Target, a DsrE family protein from Sulfolobaceae: MKYLISVLTDPTESRSNMAKVAHAILYAIELKKNGHEVLIYFDGGGIKAVENENLRKYIDLVVKEGLIYGACGYCASPSHIGGKEKIEKIGIRLIGNEDNHLGIAELVNEGYYPIIV

Starting antibody Fv: VH: EVQLVESGGDLVKPGGSLKLSCAASGFTERPNGMSWVRQTPDKRLEWVATIIGVGGSIYYPDTVKGRFTISRDNAKNTLYLQMSSLKSEDTAMYYCTRYDSDLGKVNDGMDYWGQGTSVTVSS VL: NIMMTQSPSSLAVSAGEKVTMNCKSSQSLDPMLEVLRDYAWYQQKPGQSPKLLIYWASKRYSGVPDRFTGSGSGTDFTLTISSVQTEDLAVYYCHQDFFFENNTFGGGTKLEIK

The site is largely helical, mixing hydrophobic residues (Leu26, Ile29, Leu61, Val63) with lysines (Lys32, Lys33, Lys57, Lys64) and acids (Asp60, Glu65). Antibody residues are marked heavy-chain or light-chain and numbered sequentially along each chain; unmarked residues belong to the target. All structures and binding outcomes here are computer predictions, not measurements. The starting design is the first running best.

Problem. What follows from heavy-chain leucine in place of Gly104, arginine in place of Lys105 and tryptophan in place of Asp108, plus light-chain arginine in place of Leu36?

Solution. Predicted binding is sharply reduced. In the running best, heavy-chain Asp108 (CDR-H3) forms a salt bridge with Lys32, and light-chain Leu36 (CDR-L1) rests on Leu26. Tryptophan lacks the charge, and arginine suits a hydrophobic contact poorly. The other two positions contribute little contact. The mutant has no reliable pose, so these explanations are inferences.

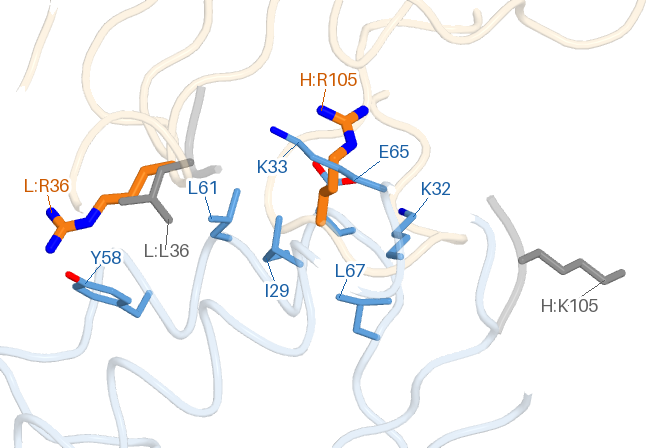
Light-chain arginine in place of Leu36 and heavy-chain arginine in place of Lys105, overlaid on the earlier pose near Ile29, Lys32 and Glu65, with old side chains gray, new ones orange and target residues blue. In every panel, a dashed line is a polar contact in that particular model; the text counts only contacts that most of the models share.

Problem. How does a mutant fare with heavy-chain tyrosine in place of Ser101 and light-chain asparagine in place of Trp56?

Solution. It scores far below the running best, and its placement is uncertain. Heavy-chain Ser101 (CDR-H3) only grazes Val63, Lys64 and Gly66, where tyrosine may be too bulky. Light-chain Trp56 (CDR-L2) lies against Lys33, offering a broad surface that asparagine cannot match.

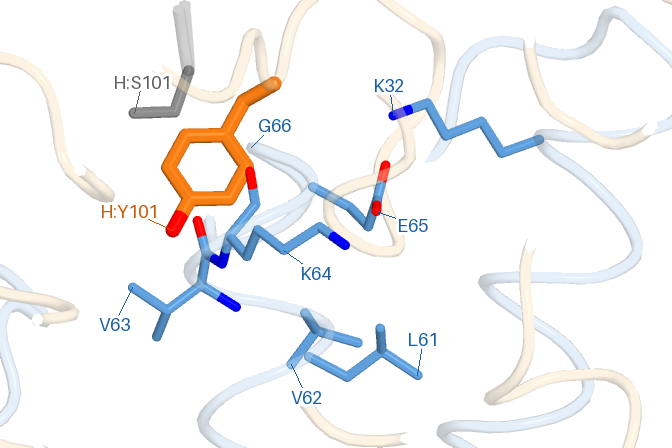
Heavy-chain tyrosine in place of Ser101, overlaid on the earlier pose beside Val63, Lys64 and Gly66.

Problem. What is the effect of heavy-chain leucine in place of Tyr59, lysine in place of Tyr99 and arginine in place of Asn107, with light-chain tyrosine in place of Phe100?

Solution. The predicted effect is strongly negative, with no dependable pose. Leucine cannot keep the hydrogen bond from heavy-chain Tyr59 (CDR-H2) to Asp60. Heavy-chain Tyr99 (CDR-H3) packs against Lys64, which might repel a lysine, while heavy-chain Asn107 has no steady partner. Light-chain Phe100 (CDR-L3) contacts Asp60, Leu61 and Lys64, where an added hydroxyl may fit badly.

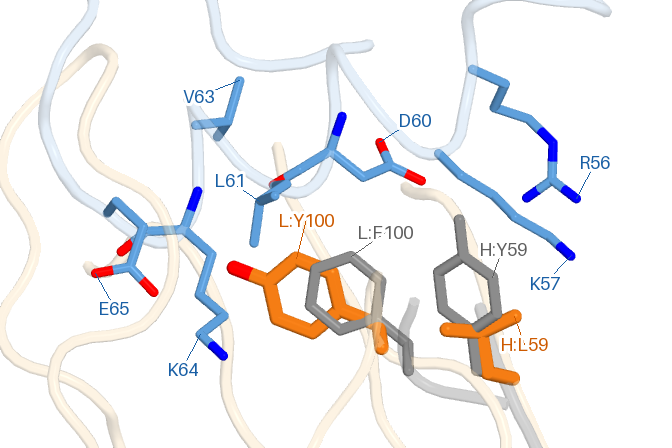
Light-chain tyrosine in place of Phe100 and heavy-chain leucine in place of Tyr59, overlaid on the earlier pose near Asp60, Leu61 and Lys64.

Problem. What happens with heavy-chain isoleucine in place of Ser101 and light-chain alanine in place of Val35?

Solution. The pair is predicted to impair binding. Light-chain Val35 (CDR-L1) sits against Ile29 and Glu30, and its backbone hydrogen-bonds to Lys33. Alanine could keep that bond but would cover less surface. Isoleucine adds bulk near Lys64, though the unresolved pose leaves its role unclear.

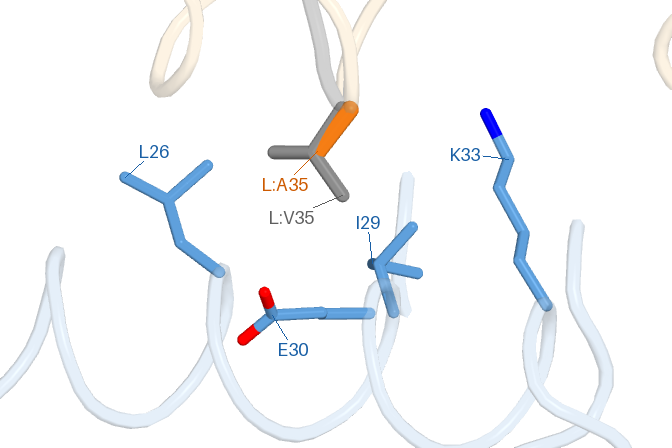
Light-chain alanine in place of Val35, with Leu26, Ile29, Glu30 and Lys33.

Problem. How does the complex respond to heavy-chain glutamate in place of Gly56 and light-chain glutamate in place of Val35?

Solution. These mutations are predicted to destabilize it greatly, and no convincing pose emerges. Heavy-chain Gly56 (CDR-H2) merely brushes Lys89. The light-chain glutamate would bring a charge beside hydrophobic Ile29 and acidic Glu30, plausibly a double mismatch.

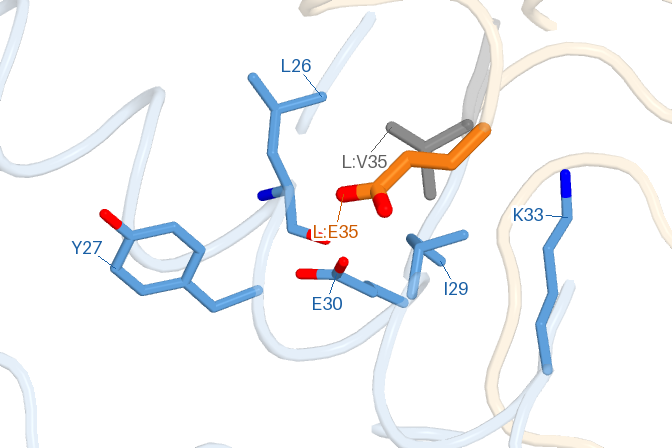
Light-chain glutamate in place of Val35, overlaid on the earlier pose near Ile29, Glu30 and Lys33.

Problem. What comes of heavy-chain asparagine in place of Asp108 and light-chain arginine in place of Phe99?

Solution. Predicted binding is much reduced, without a trustworthy pose. Asparagine removes a like charge near Glu65 but also forfeits the salt bridge to Lys32. Light-chain Phe99 (CDR-L3) leans on Lys57 and Tyr58, so arginine there may meet repulsion.

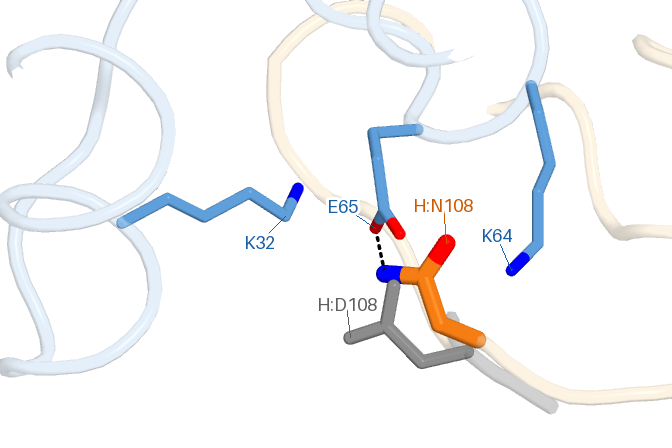
Heavy-chain asparagine in place of Asp108, with Lys32, Lys64 and Glu65.

Problem. Where does a mutant stand with heavy-chain phenylalanine in place of Tyr59 and light-chain tyrosine in place of Lys59?

Solution. It scores far below the running best and cannot be placed with confidence. Phenylalanine keeps the ring but lacks the hydroxyl that bonds to Asp60, as leucine does. That bond may matter, although the mutation at light-chain Lys59 (CDR-L2), which skims Gly35, could also contribute.

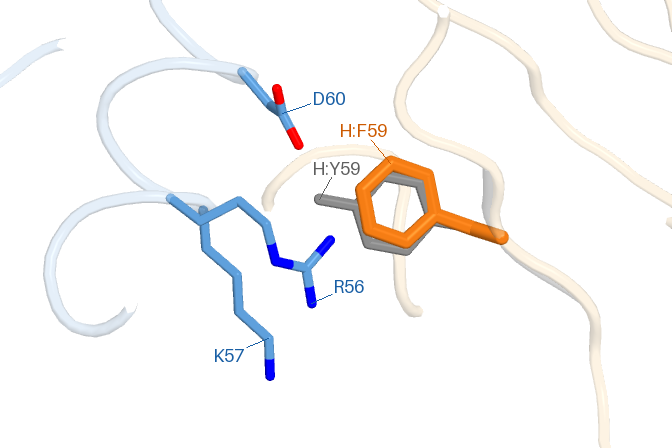
Heavy-chain phenylalanine in place of Tyr59, overlaid on the earlier pose near Arg56, Lys57 and Asp60.

Problem. What results from heavy-chain glutamate in place of Pro31 and asparagine in place of Asp108?

Solution. The predicted effect is strongly negative, and the pose is again uncertain. Heavy-chain Pro31 (CDR-H1) has no lasting target contact, but may shape its loop. Removing the charge that faces Lys32 is a recurring suspect, though never tested alone.

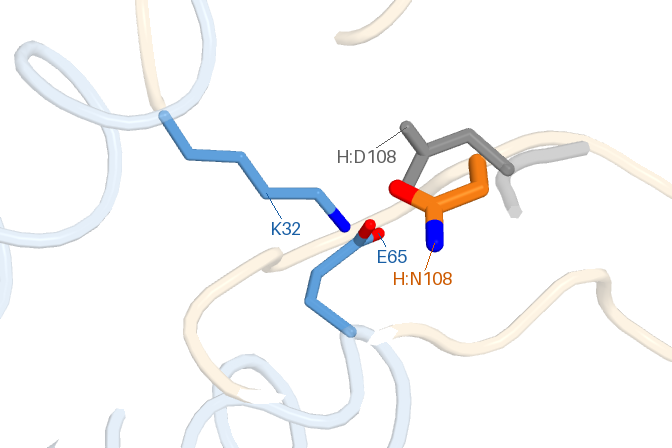
Heavy-chain asparagine in place of Asp108, overlaid on the earlier pose with Lys32 and Glu65.

Problem. What follows from heavy-chain arginine in place of Ile52 and glutamine in place of Leu103, with light-chain asparagine in place of Val35 and glutamine in place of Trp56?

Solution. The set is predicted to impair binding severely, leaving no reliable pose. Heavy-chain Ile52 (CDR-H2) lies on Asp60 and Val63, and heavy-chain Leu103 (CDR-H3) on Leu39. The light-chain pair covers Ile29, Glu30 and Lys33. All four become polar, which probably sacrifices hydrophobic packing.

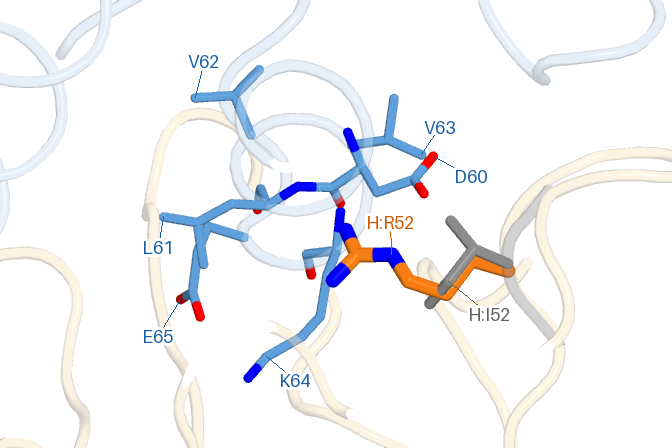
Heavy-chain arginine in place of Ile52, overlaid on the earlier pose near Asp60, Val63 and Lys64.

Problem. What is the effect of heavy-chain valine in place of Ser101, with light-chain glutamate in place of Asp97, leucine in place of Phe98 and leucine in place of Phe100?

Solution. Predicted binding is improved, and all four mutations enter the running best. The valine packs against Glu65, perhaps fitting where larger isoleucine and tyrosine would not. In CDR-L3, light-chain Glu97 keeps the salt bridge to Lys64, light-chain Leu100 retains the phenylalanine's partners, and light-chain Leu98 makes no steady contact.

CDR-H3 contacts also shift. Heavy-chain Gly104 and Asn107 gain backbone hydrogen bonds to Gly66 and Lys32, respectively, and heavy-chain Val106 moves from Lys32 to Gly35. Heavy-chain Asp108 loses its salt bridge, so that contact appears dispensable here. No single mutation can be credited.

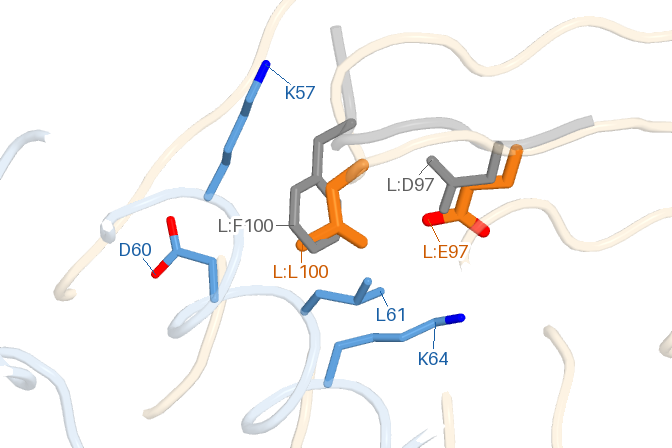
Light-chain leucine in place of Phe100 and glutamate in place of Asp97, with Lys57, Asp60, Leu61 and Lys64.

Problem. How does a mutant fare with heavy-chain serine in place of Arg30 and light-chain leucine in place of Met32?

Solution. It scores far below the running best. Light-chain Met32 (CDR-L1) rests on Leu26, whereas the shorter, branched leucine only brushes His23. Lost reach may explain part of the drop. Neither heavy-chain residue, in CDR-H1, steadily touches the target.

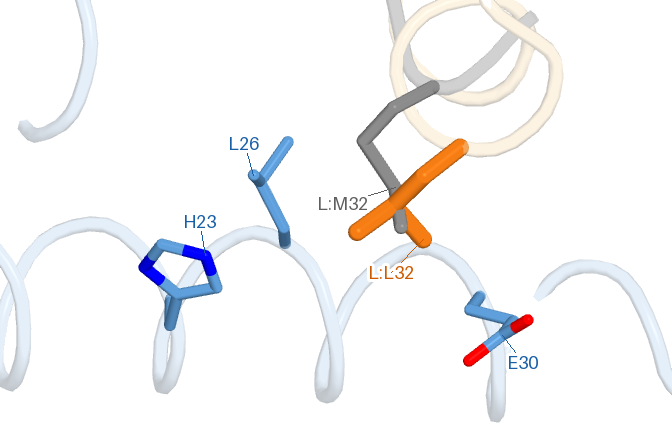
Light-chain leucine in place of Met32, with His23, Leu26 and Glu30.

Problem. What happens with heavy-chain serine in place of Val106 and light-chain aspartate in place of Glu101?

Solution. The pair is predicted to stabilize the complex greatly, and both mutations join the running best. Heavy-chain Val106 (CDR-H3) lies against Gly35 and His36; serine instead hydrogen-bonds to Lys32 and the Glu65 backbone, suggesting that a small polar group suits this spot. Light-chain Asp101 (CDR-L3) keeps the Lys57 salt bridge with less packing.

Heavy-chain Asp108 regains its bridge to Lys32 and packs against Glu65, while heavy-chain Asn107 loses its bond to Lys32. Heavy-chain Asn32 gains one to the Lys64 backbone. This network may underlie the gain, though neither mutation is isolated.

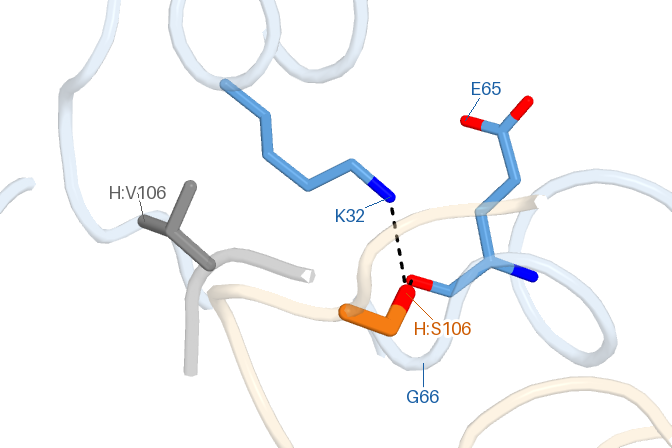
Heavy-chain serine in place of Val106, with the old binder overlaid on the new pose near Lys32, Glu65 and Gly66.

Problem. What comes of heavy-chain glutamate in place of Asp100 and isoleucine in place of Asn107?

Solution. Predicted binding is sharply reduced. Neither CDR-H3 position holds a target contact before or after, so direct contacts do not explain it. Heavy-chain Asn32 loses its hold on Lys64 and heavy-chain Val54 leaves Gly91, although light-chain Val35 gains Ile29. Altered loop shape is a possible cause.

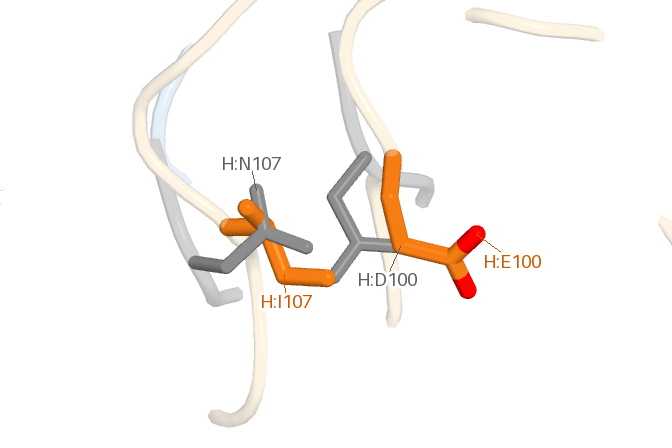
Heavy-chain glutamate in place of Asp100 and isoleucine in place of Asn107, with no target residue close enough to draw.

Problem. What results from heavy-chain valine in place of Ile52, with light-chain phenylalanine in place of Met32, glutamate in place of Asp38 and tryptophan in place of Phe99?

Solution. The predicted effect is negative. Valine keeps the contacts with Asp60, Val63 and Lys64, and phenylalanine adds His23 to Leu26. However, light-chain Glu38 (CDR-L1) loses the aspartate's salt bridge to Lys33 while staying near like-charged Glu65, and tryptophan loses Leu61. Heavy-chain Asn32 also gives up its bond to Lys64. Together these losses probably outweigh the added packing.

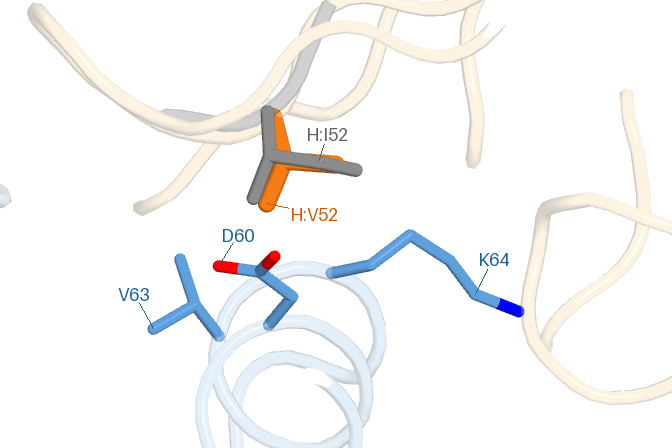
Heavy-chain valine in place of Ile52, with Asp60, Val63 and Lys64.

The overall best carries heavy-chain Val101 and Ser106 with light-chain Glu97, Leu98, Leu100 and Asp101. It scores far above the start, with a confidently predicted interface.

Final sequence: VH: EVQLVESGGDLVKPGGSLKLSCAASGFTERPNGMSWVRQTPDKRLEWVATIIGVGGSIYYPDTVKGRFTISRDNAKNTLYLQMSSLKSEDTAMYYCTRYDVDLGKSNDGMDYWGQGTSVTVSS VL: NIMMTQSPSSLAVSAGEKVTMNCKSSQSLDPMLEVLRDYAWYQQKPGQSPKLLIYWASKRYSGVPDRFTGSGSGTDFTLTISSVQTEDLAVYYCHQELFLDNNTFGGGTKLEIK

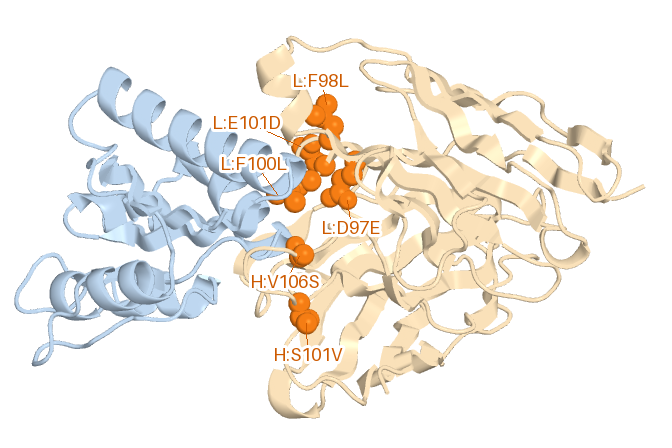
The final complex, with the target pale blue, the binder pale orange and side chains that differ from the start as orange spheres.

The predictions favor acids facing the target's lysines: heavy-chain Asp108 at Lys32, and light-chain Asp38, Asp101 and Glu97 at Lys33, Lys57 and Lys64, respectively. They favor hydroxyls at heavy-chain Ser57 and Tyr59 for Asp60, and at heavy-chain Ser106 for Lys32 and the Glu65 backbone. Hydrophobic side chains complete the interface: light-chain Met32, Val35 and Leu36 around Leu26, Trp56 on Lys32 and Lys33, and Phe99 and Leu100 around Leu61, with heavy-chain Ile52 on Val63, Tyr99 on Lys64 and Leu103 on Leu39.

Although every mutation was tested in combination, the predictions argue against making those packing positions polar, adding positive charge near the lysines, exceeding valine's size at heavy-chain position 101, or assuming that loop residues without target contacts are free to change.